# Fitting a nanobody to a DUF2249 protein

The surface this nanobody covers is made of two helical stretches, a loop and the edge of a strand, with charged, polar and hydrophobic side chains side by side. It belongs to a bacterial DUF2249 domain-containing protein.

Target sequence: MHYLARLPEGEQNDTAKETALTAEDRPLDVRSEAPARRHSLIFETWTSLGAGEGFVLINDHDPKPLYYQFAAEHDGEFTWDYQEEGPETWRVRIGRTAA

Starting nanobody: EVQLLESGGGEVQPGGSLRLSCAASGFTIEDYFMSWYRQAPGKQREWVSTIYSKGYTDYAESVKGRFTISRDNAKNTLYLQMSSLRAEDTAVYYCAANDYDDIDYGNPDYWGQGTLVTVKP

Predicted complex (target, then binder):
């Protein structure tokens, strides 16, 4: 799917369910990345987010230490919602709060 | 050279207390997140507690309310205060360090050699 994720199109489409799926949060799958690279990829993605935007981190372990890094550096600025809690795959939606 | 050296283990009665220490050299513990793990005989090593660079702490459910992790950055030393000890707490206790940039507990960069805690039946 090519274009769809950027516009406020989730609400204006008659088949909103398909648009909402593609327009929402992009996955960031770091499981194939070396552990040393995961942090920078995550914070690169975080820095690119506008207000209310988010991404879904996919990791092979509970990223609890990452939560504490966000709490230390971005308290009040982020949301953290587990979507899958292992044991093999961990999915967390990490969002930037609305201004 | 990096080293983590645990001490303070020993034998204790049920309900007793012990304080474990982990002296670190070759790196600054404030720059890492520091953890305790334990391994009972014949069991897999399990996570016990972590203290993060900003001072946040987290604990395994089995030890919450009984164990307290802390550190002394000036002495470069990690501590685990254990209270209300039970027979199931018998294990070799290890301290471990993950780089600040690690996003999960997996694959600590450094491990200690361990200190034995025995809670008598």
């Amino acid at each position: 799917m090519h274009y769809l994720a950027r516009l406020p199109e989730g609400e204006q489409n008659d088949t909103a369910k398909e648009t909402a799926l593609t327009a929402e949060d992009r996955p960031l799958d770091v499981r194939s990345e070396a552990p040393a690279r995961r942090h920078s990829l995550i914070f690169e993605t975080w820095t690119s987010l506008g207000a209310g935007e988010g991404f879904v981190l996919i990791n092979d372990h509970d990223p609890k230490p990452l939560y504490y890094q966000f709490a230390a550096e971005h308290d009040g600025e982020f949301t953290w919602d587990y979507q899958e809690e292992g044991p093999e795959t961990w999915r967390v939606r990490i969002g930037r709060t609305a201004a | 050279e990096v080293q983590l050296l645990e001490s303070g283990g020993g034998e204790v009665q049920p309900g007793g207390s012990l304080r474990l220490s982990c002296a670190a050299s070759g790196f600054t513990i404030e720059d890492y997140f520091m953890s305790w793990y334990r391994q009972a005989p014949g069991k897999q090593r399990e996570w016990v507690s972590t203290i993060y660079s900003k001072g946040y702490t987290d604990y395994a459910e089995s030890v919450k309310g009984r164990f307290t992790i802390s550190r002394d950055n000036a002495k470069n030393t990690l501590y685990l205060q254990m209270s209300s000890l039970r027979a199931e707490d018998t294990a070799v206790y290890y301290c471990a360090a993950n780089d600040y940039d690690d996003i999960d507990y997996g694959n600590p960069d450094y491990w200690g050699q361990g200190t034995l805690v025995t809670v008598k039946p």

None of these nanobodies has been made or tested, so every structure and outcome is a computed prediction. Each design changes the incumbent, the best sequence so far, and is compared with it. Replacements are always in the nanobody, whose binding loops are CDR1, CDR2 and CDR3. Numbering is sequential along each chain and follows no antibody scheme.

## 1. What does tryptophan do in place of Tyr52?

Result: The design ranks far lower. Tyr52, in CDR2, rests against the target's Pro65 and Tyr68. With tryptophan the nanobody cannot be placed reliably, perhaps because the double ring is too bulky for this spot.

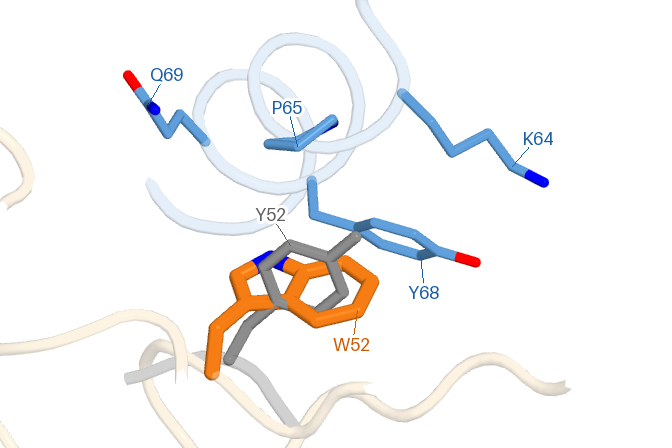
Tryptophan (orange) in place of Tyr52 (gray), laid onto the incumbent's pose, with target residues Lys64, Pro65, Tyr68 and Gln69 in blue. These views use one predicted model apiece and draw its polar contacts as dashes; some don't hold up in repeat predictions, and the text doesn't count them.

## 2. How does leucine fare in place of Tyr52?

Result: Leucine is predicted to impair binding. The complex is again uncertain. Leucine is hydrophobic but branched, and may lack the flat face needed to lie against the target's Pro65 and Tyr68.

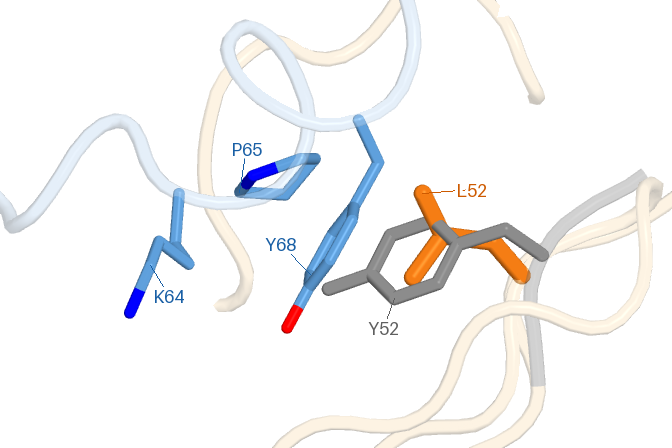
Leucine in place of Tyr52, with the target's Lys64, Pro65 and Tyr68.

## 3. What about leucine in place of Asn98 and serine in place of Asp102?

Result: The pair is computed to be strongly unfavorable. Both sit in CDR3, where Asn98 has no steady contact with the target and Asp102 hydrogen-bonds through its backbone to the target's Gln69. The variant gives no dependable complex. Either replacement might disturb the loop's shape, but their effects cannot be separated.

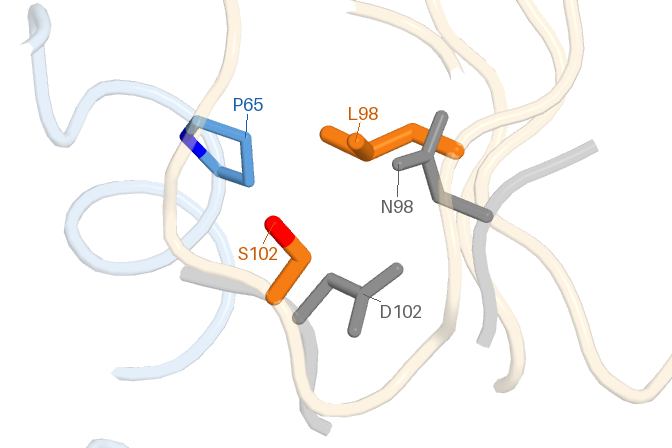
Leucine in place of Asn98 and serine in place of Asp102, with the target's Pro65.

## 4. What happens with alanine in place of Asp104?

Result: This design ranks lower. Asp104, in CDR3, hydrogen-bonds to the target's Asn59 and leans on His61, despite lying near the target's similarly charged Asp60. Alanine leaves the binding arrangement unresolved, suggesting that the polar contact is worth more than relief from repulsion.

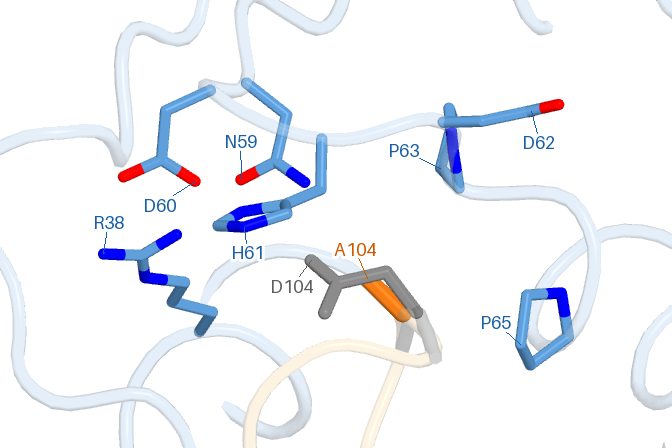
Alanine in place of Asp104, with target residues including Arg38, Asn59, Asp60 and His61.

## 5. How does phenylalanine fare in place of Tyr52?

Result: Phenylalanine is predicted to improve binding, and this design becomes the incumbent. The ring meets the target's Pro65 and Tyr68 as before. Only the hydroxyl is gone, so a plausible reason is that this polar group is poorly accommodated in a largely nonpolar contact.

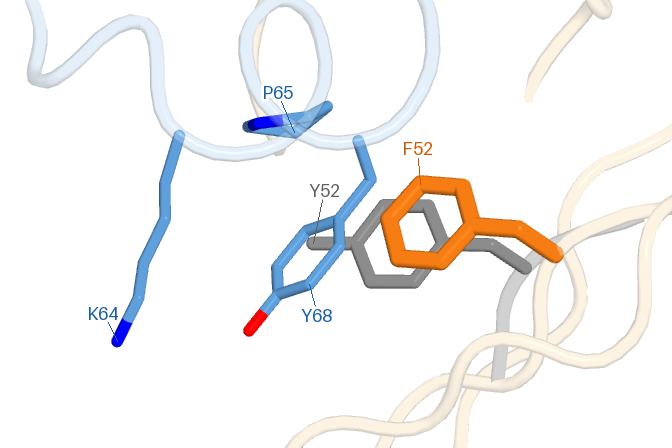
Phenylalanine in place of Tyr52, with the target's Lys64, Pro65 and Tyr68.

## 6. What about lysine in place of Tyr100 and leucine in place of Asp101?

Result: The design ranks far higher, and both CDR3 replacements carry forward. Lys100 keeps the backbone hydrogen bond to the target's Gln69 but loses tyrosine's bond to Glu73. Leu101 lies against the target's His39, as the aspartate does. Elsewhere, the nanobody's Asp104 gains a salt bridge to the target's Arg38, and its Tyr105 gains contact with the target's Lys64.

Leucine may be easier to bury than a charged aspartate, and lysine may suit the acidic Glu73 nearby. Neither can be credited alone.

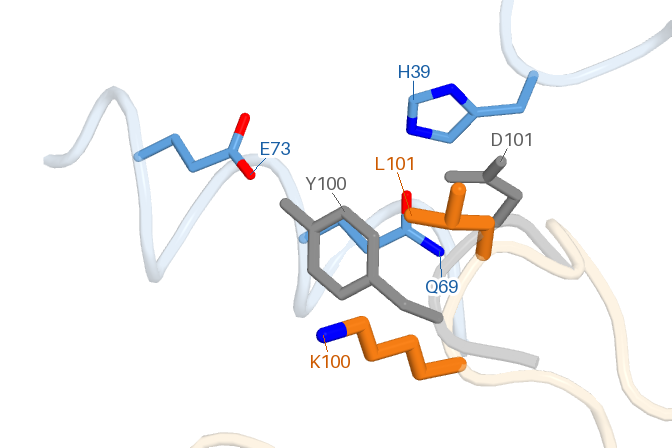
Lysine in place of Tyr100 and leucine in place of Asp101, with the target's His39, Gln69 and Glu73.

## 7. What follows from tyrosine in place of Phe33 and serine in place of Tyr105?

Result: Together they are predicted to be highly damaging. Position 33, in CDR1, keeps its contact with the target's Pro65. In CDR3, Tyr105 covers the target's Lys64 and Pro65, whereas serine only grazes Asp62 and Pro65. The nanobody's Tyr56 also parts from the target's Ala71, and its Asp104 loses the salt bridge. The missing ring probably matters, though the added hydroxyl at 33 may too.

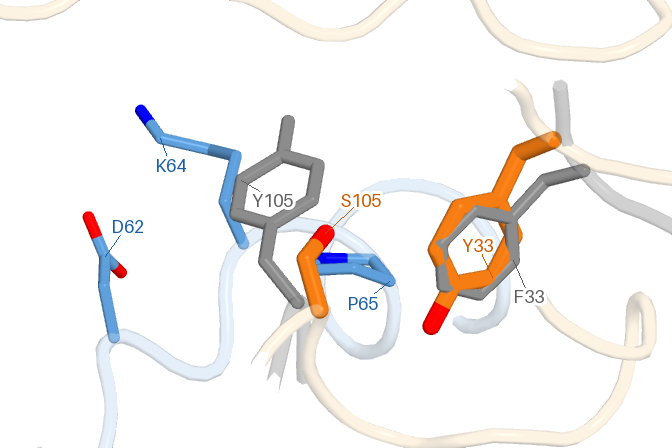
Tyrosine in place of Phe33 and serine in place of Tyr105, with the target's Asp62, Lys64 and Pro65.

## 8. What about alanine in place of Leu101 and lysine in place of Asp104?

Result: This combination ranks far below the incumbent. No trustworthy complex emerges. Alanine offers less surface to the target's His39, while lysine puts a positive charge where Asp104 pairs with the target's positive Arg38. Either could be responsible.

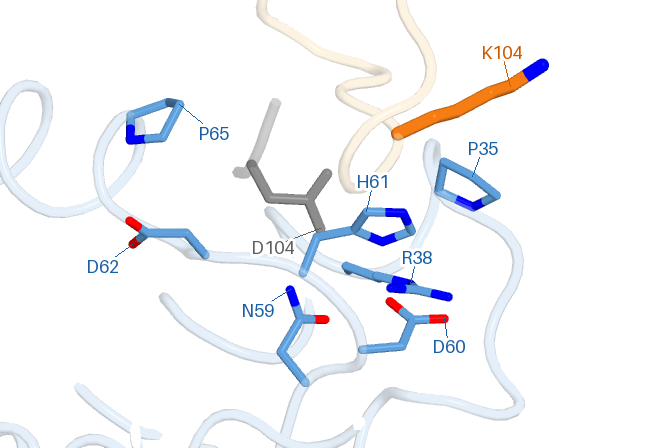
Lysine in place of Asp104, laid onto the incumbent's pose, with target residues including Arg38, Asn59, Asp60 and His61.

## 9. What does serine do in place of Gly106?

Result: Serine is computed to be favorable and joins the incumbent. Gly106, in CDR3, hardly reaches the target's His61, while serine settles against it. The nanobody's Lys54 gains contact with the target's Ala72, although its Asp104 and Tyr105 lose their contacts with the target's Arg38 and Lys64, respectively. A small side chain may fill a gap or steady the loop.

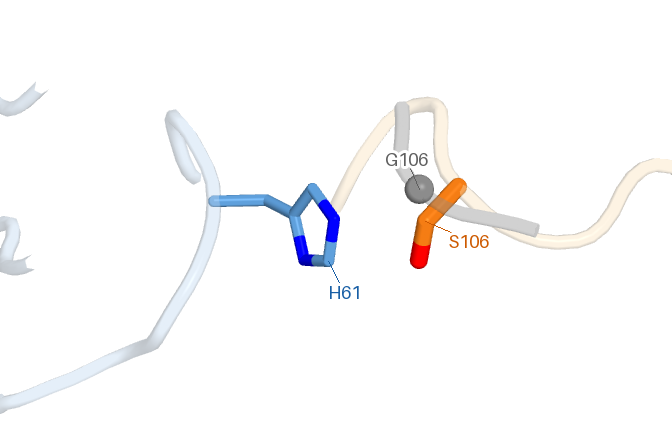
Serine in place of Gly106, with the target's His61.

## 10. What happens with arginine in place of Ile103?

Result: Arginine is predicted to be severely deleterious. Ile103, in CDR3, nestles among the target's Arg38, His39, Ile42 and Leu66, and shares a backbone-to-backbone hydrogen bond with Leu66. The variant has no reliable placement. A long, positive side chain probably fits badly in a partly hydrophobic site bordered by another arginine.

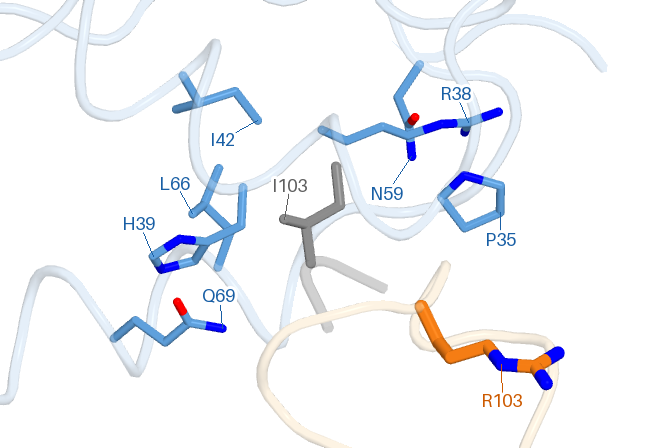
Arginine in place of Ile103, laid onto the incumbent's pose, with target residues including Arg38, His39, Ile42 and Leu66.

## 11. How does leucine fare in place of Ser106?

Result: The design ranks much lower. Serine fits against the target's His61, but with leucine the nanobody's position becomes uncertain. Since serine outranks both glycine and leucine, there seems to be room for a small side chain and little more.

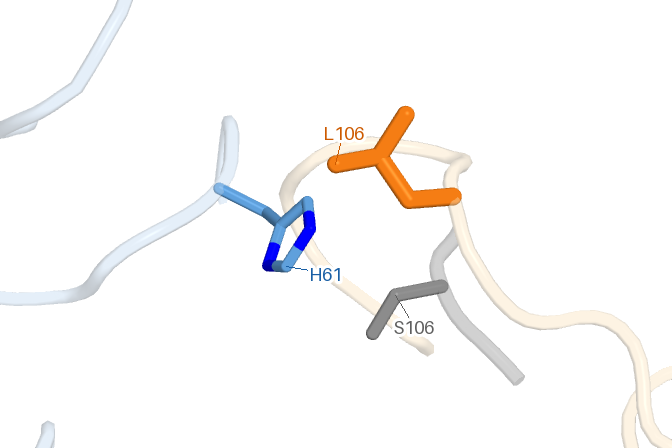
Leucine in place of Ser106, laid onto the incumbent's pose, with the target's His61.

## 12. What does leucine do in place of Phe33?

Result: The replacement is predicted to impair binding greatly. Both side chains touch the target's Pro65, so the contacts alone do not explain the drop. Aromatic faces often stack well on proline rings, an interaction leucine cannot reproduce.

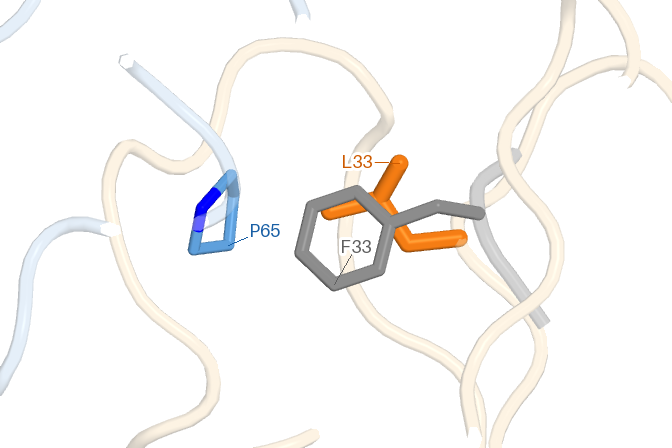
Leucine in place of Phe33, with the target's Pro65.

## 13. What about methionine in place of Phe52?

Result: Methionine is computed to be very unfavorable. It still reaches the target's Pro65 and Tyr68, and the nanobody's Tyr105 regains the target's Lys64. However, Tyr56 in CDR2 loses both its packing and its hydrogen bond with the target's Ala71. A rigid ring at 52 may help position the rest of that loop.

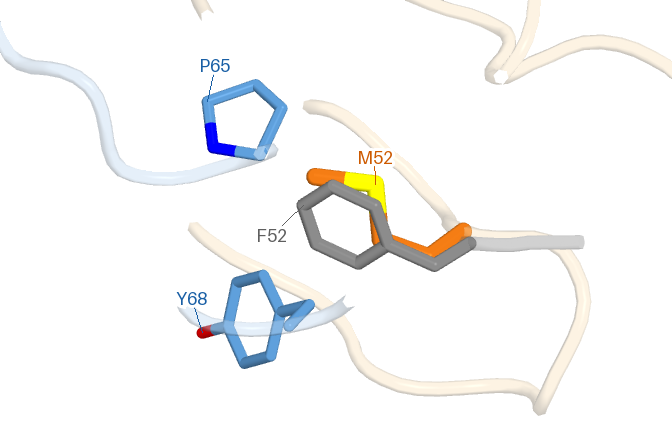
Methionine in place of Phe52, with the target's Pro65 and Tyr68.

## 14. What happens with glycine in place of Tyr105?

Result: Glycine is predicted to be highly damaging. Tyrosine lies against the target's Pro65, which glycine merely brushes. Removing the ring probably uncovers the proline and loosens CDR3, consistent with design 7.

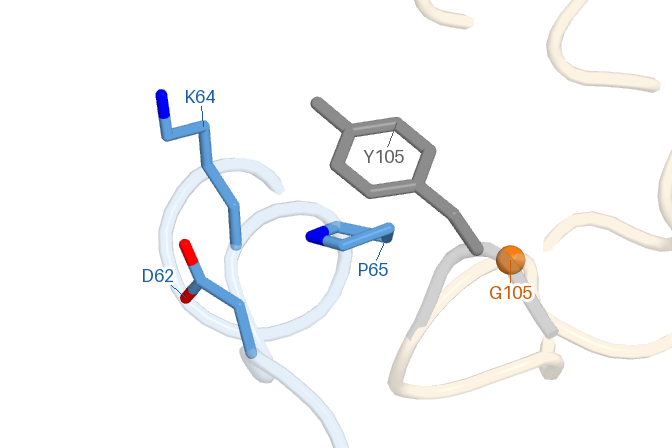
Glycine in place of Tyr105, with the target's Asp62, Lys64 and Pro65.

## 15. How does aspartate fare in place of Asn107?

Result: The change is predicted to be neutral, and the incumbent stays. Asn107, in CDR3, only skims the target's Pro35, and aspartate makes no lasting contact. The position seems too peripheral for this new charge to matter.

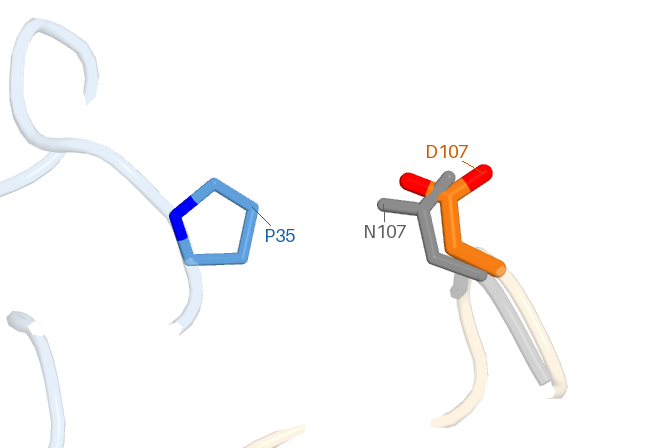
Aspartate in place of Asn107, with the target's Pro35.

## 16. What follows from methionine in place of Asp102 and glutamate in place of Asp104?

Result: The pair ranks far lower. Both positions keep their contacts, while Met102 adds packing against the target's Pro65 and Glu104 adds a salt bridge to the target's Arg38. But the nanobody's Phe33 slips from the target's Pro65 to Gln69, and its Tyr56 loses the hydrogen bond to the target's Ala71 and contact with Ala72. The nanobody's own Lys64 also nears the target's Lys64, bringing like charges together. The longer side chains may gain local contacts by displacing the wider interface.

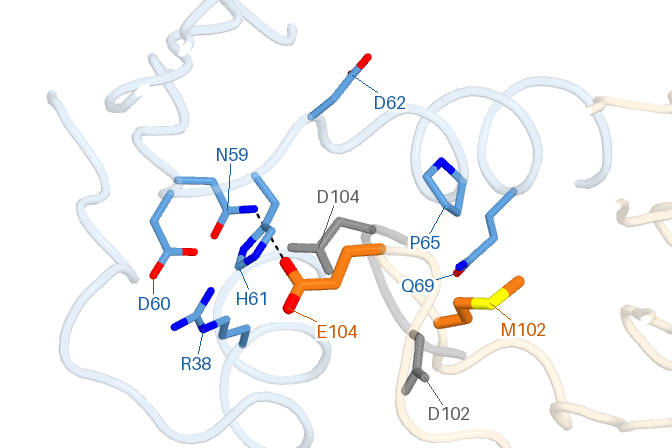
Methionine in place of Asp102 and glutamate in place of Asp104, with target residues including Arg38, Asn59, Pro65 and Gln69.

## 17. What about tryptophan in place of Tyr56 and tyrosine in place of Ile103?

Result: These replacements are predicted to be strongly deleterious. Tyr56 spans the target's Tyr68, Ala71 and Ala72 and hydrogen-bonds to the Ala71 backbone, while Ile103 occupies the site around the target's Ile42 and Leu66. The new complex cannot be modelled with confidence. Both side chains grow, so crowding at either site is plausible.

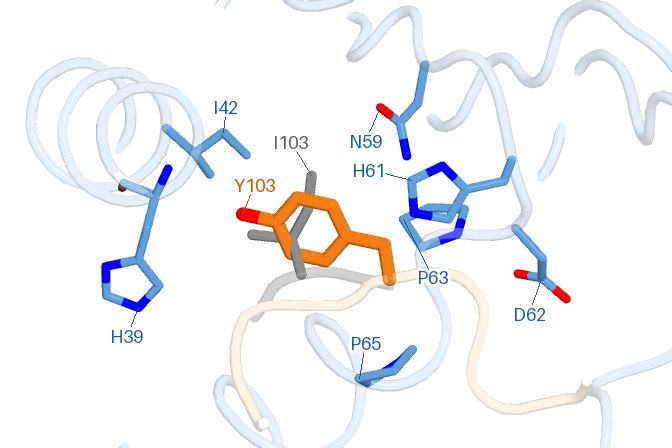
Tyrosine in place of Ile103, with target residues including His39, Ile42, Asn59 and Pro65.

## 18. What does tyrosine do in place of Phe52?

Result: Tyrosine ranks far lower, so phenylalanine stays. Either ring meets the target's Pro65 and Tyr68, and the nanobody's Tyr105 even regains the target's Lys64. These contacts do not account for the loss, but its direction agrees with design 5: the hydroxyl appears costly here.

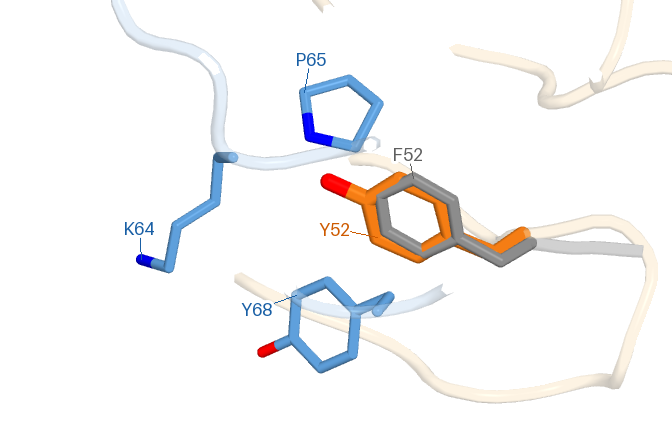
Tyrosine in place of Phe52, with the target's Lys64, Pro65 and Tyr68.

## What this target wants from a binder

The best overall is design 9, which carries phenylalanine in place of Tyr52, lysine in place of Tyr100, leucine in place of Asp101 and serine in place of Gly106. It ranks far higher than the start, and its interface is predicted with confidence.

Final nanobody: EVQLLESGGGEVQPGGSLRLSCAASGFTIEDYFMSWYRQAPGKQREWVSTIFSKGYTDYAESVKGRFTISRDNAKNTLYLQMSSLRAEDTAVYYCAANDKLDIDYSNPDYWGQGTLVTVKP

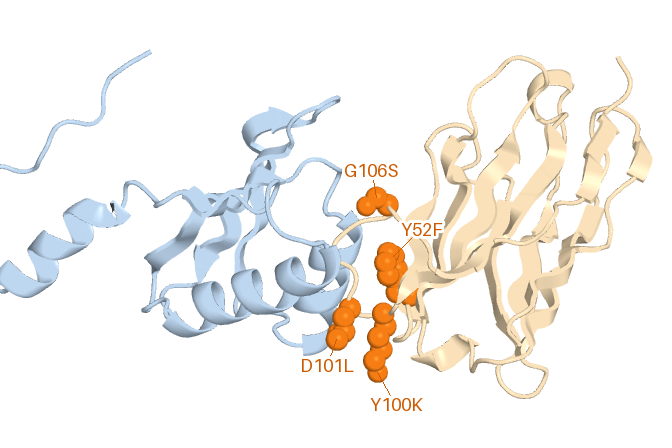
The whole final complex, with the target in pale blue, the nanobody in pale orange and the side chains that differ from the start as orange spheres.

The predictions favor aromatic rings around the target's Pro65, supplied by the nanobody's Phe33, Phe52 and Tyr105. Alongside them, its Tyr56 lies against the target helix from Tyr68 to Ala72, and its Asp58 forms a salt bridge with the target's Lys64, although neither is varied alone.

In CDR3, they favor hydrophobic Ile103 against the target's Ile42 and Leu66, Asp104 hydrogen-bonding to the target's Asn59, and small Ser106 beside the target's His61. Lys100 and Leu101 are favored as a pair, while the backbone at 100 and 102 holds the target's Gln69.

They argue against losing the rings at 33, 52 or 105, adding a hydroxyl or a larger ring at 52, putting arginine at 103, trimming 104 to alanine, or adding bulk at 106. Even a new salt bridge can accompany weaker predicted binding, so each replacement is best judged by how the whole interface fits.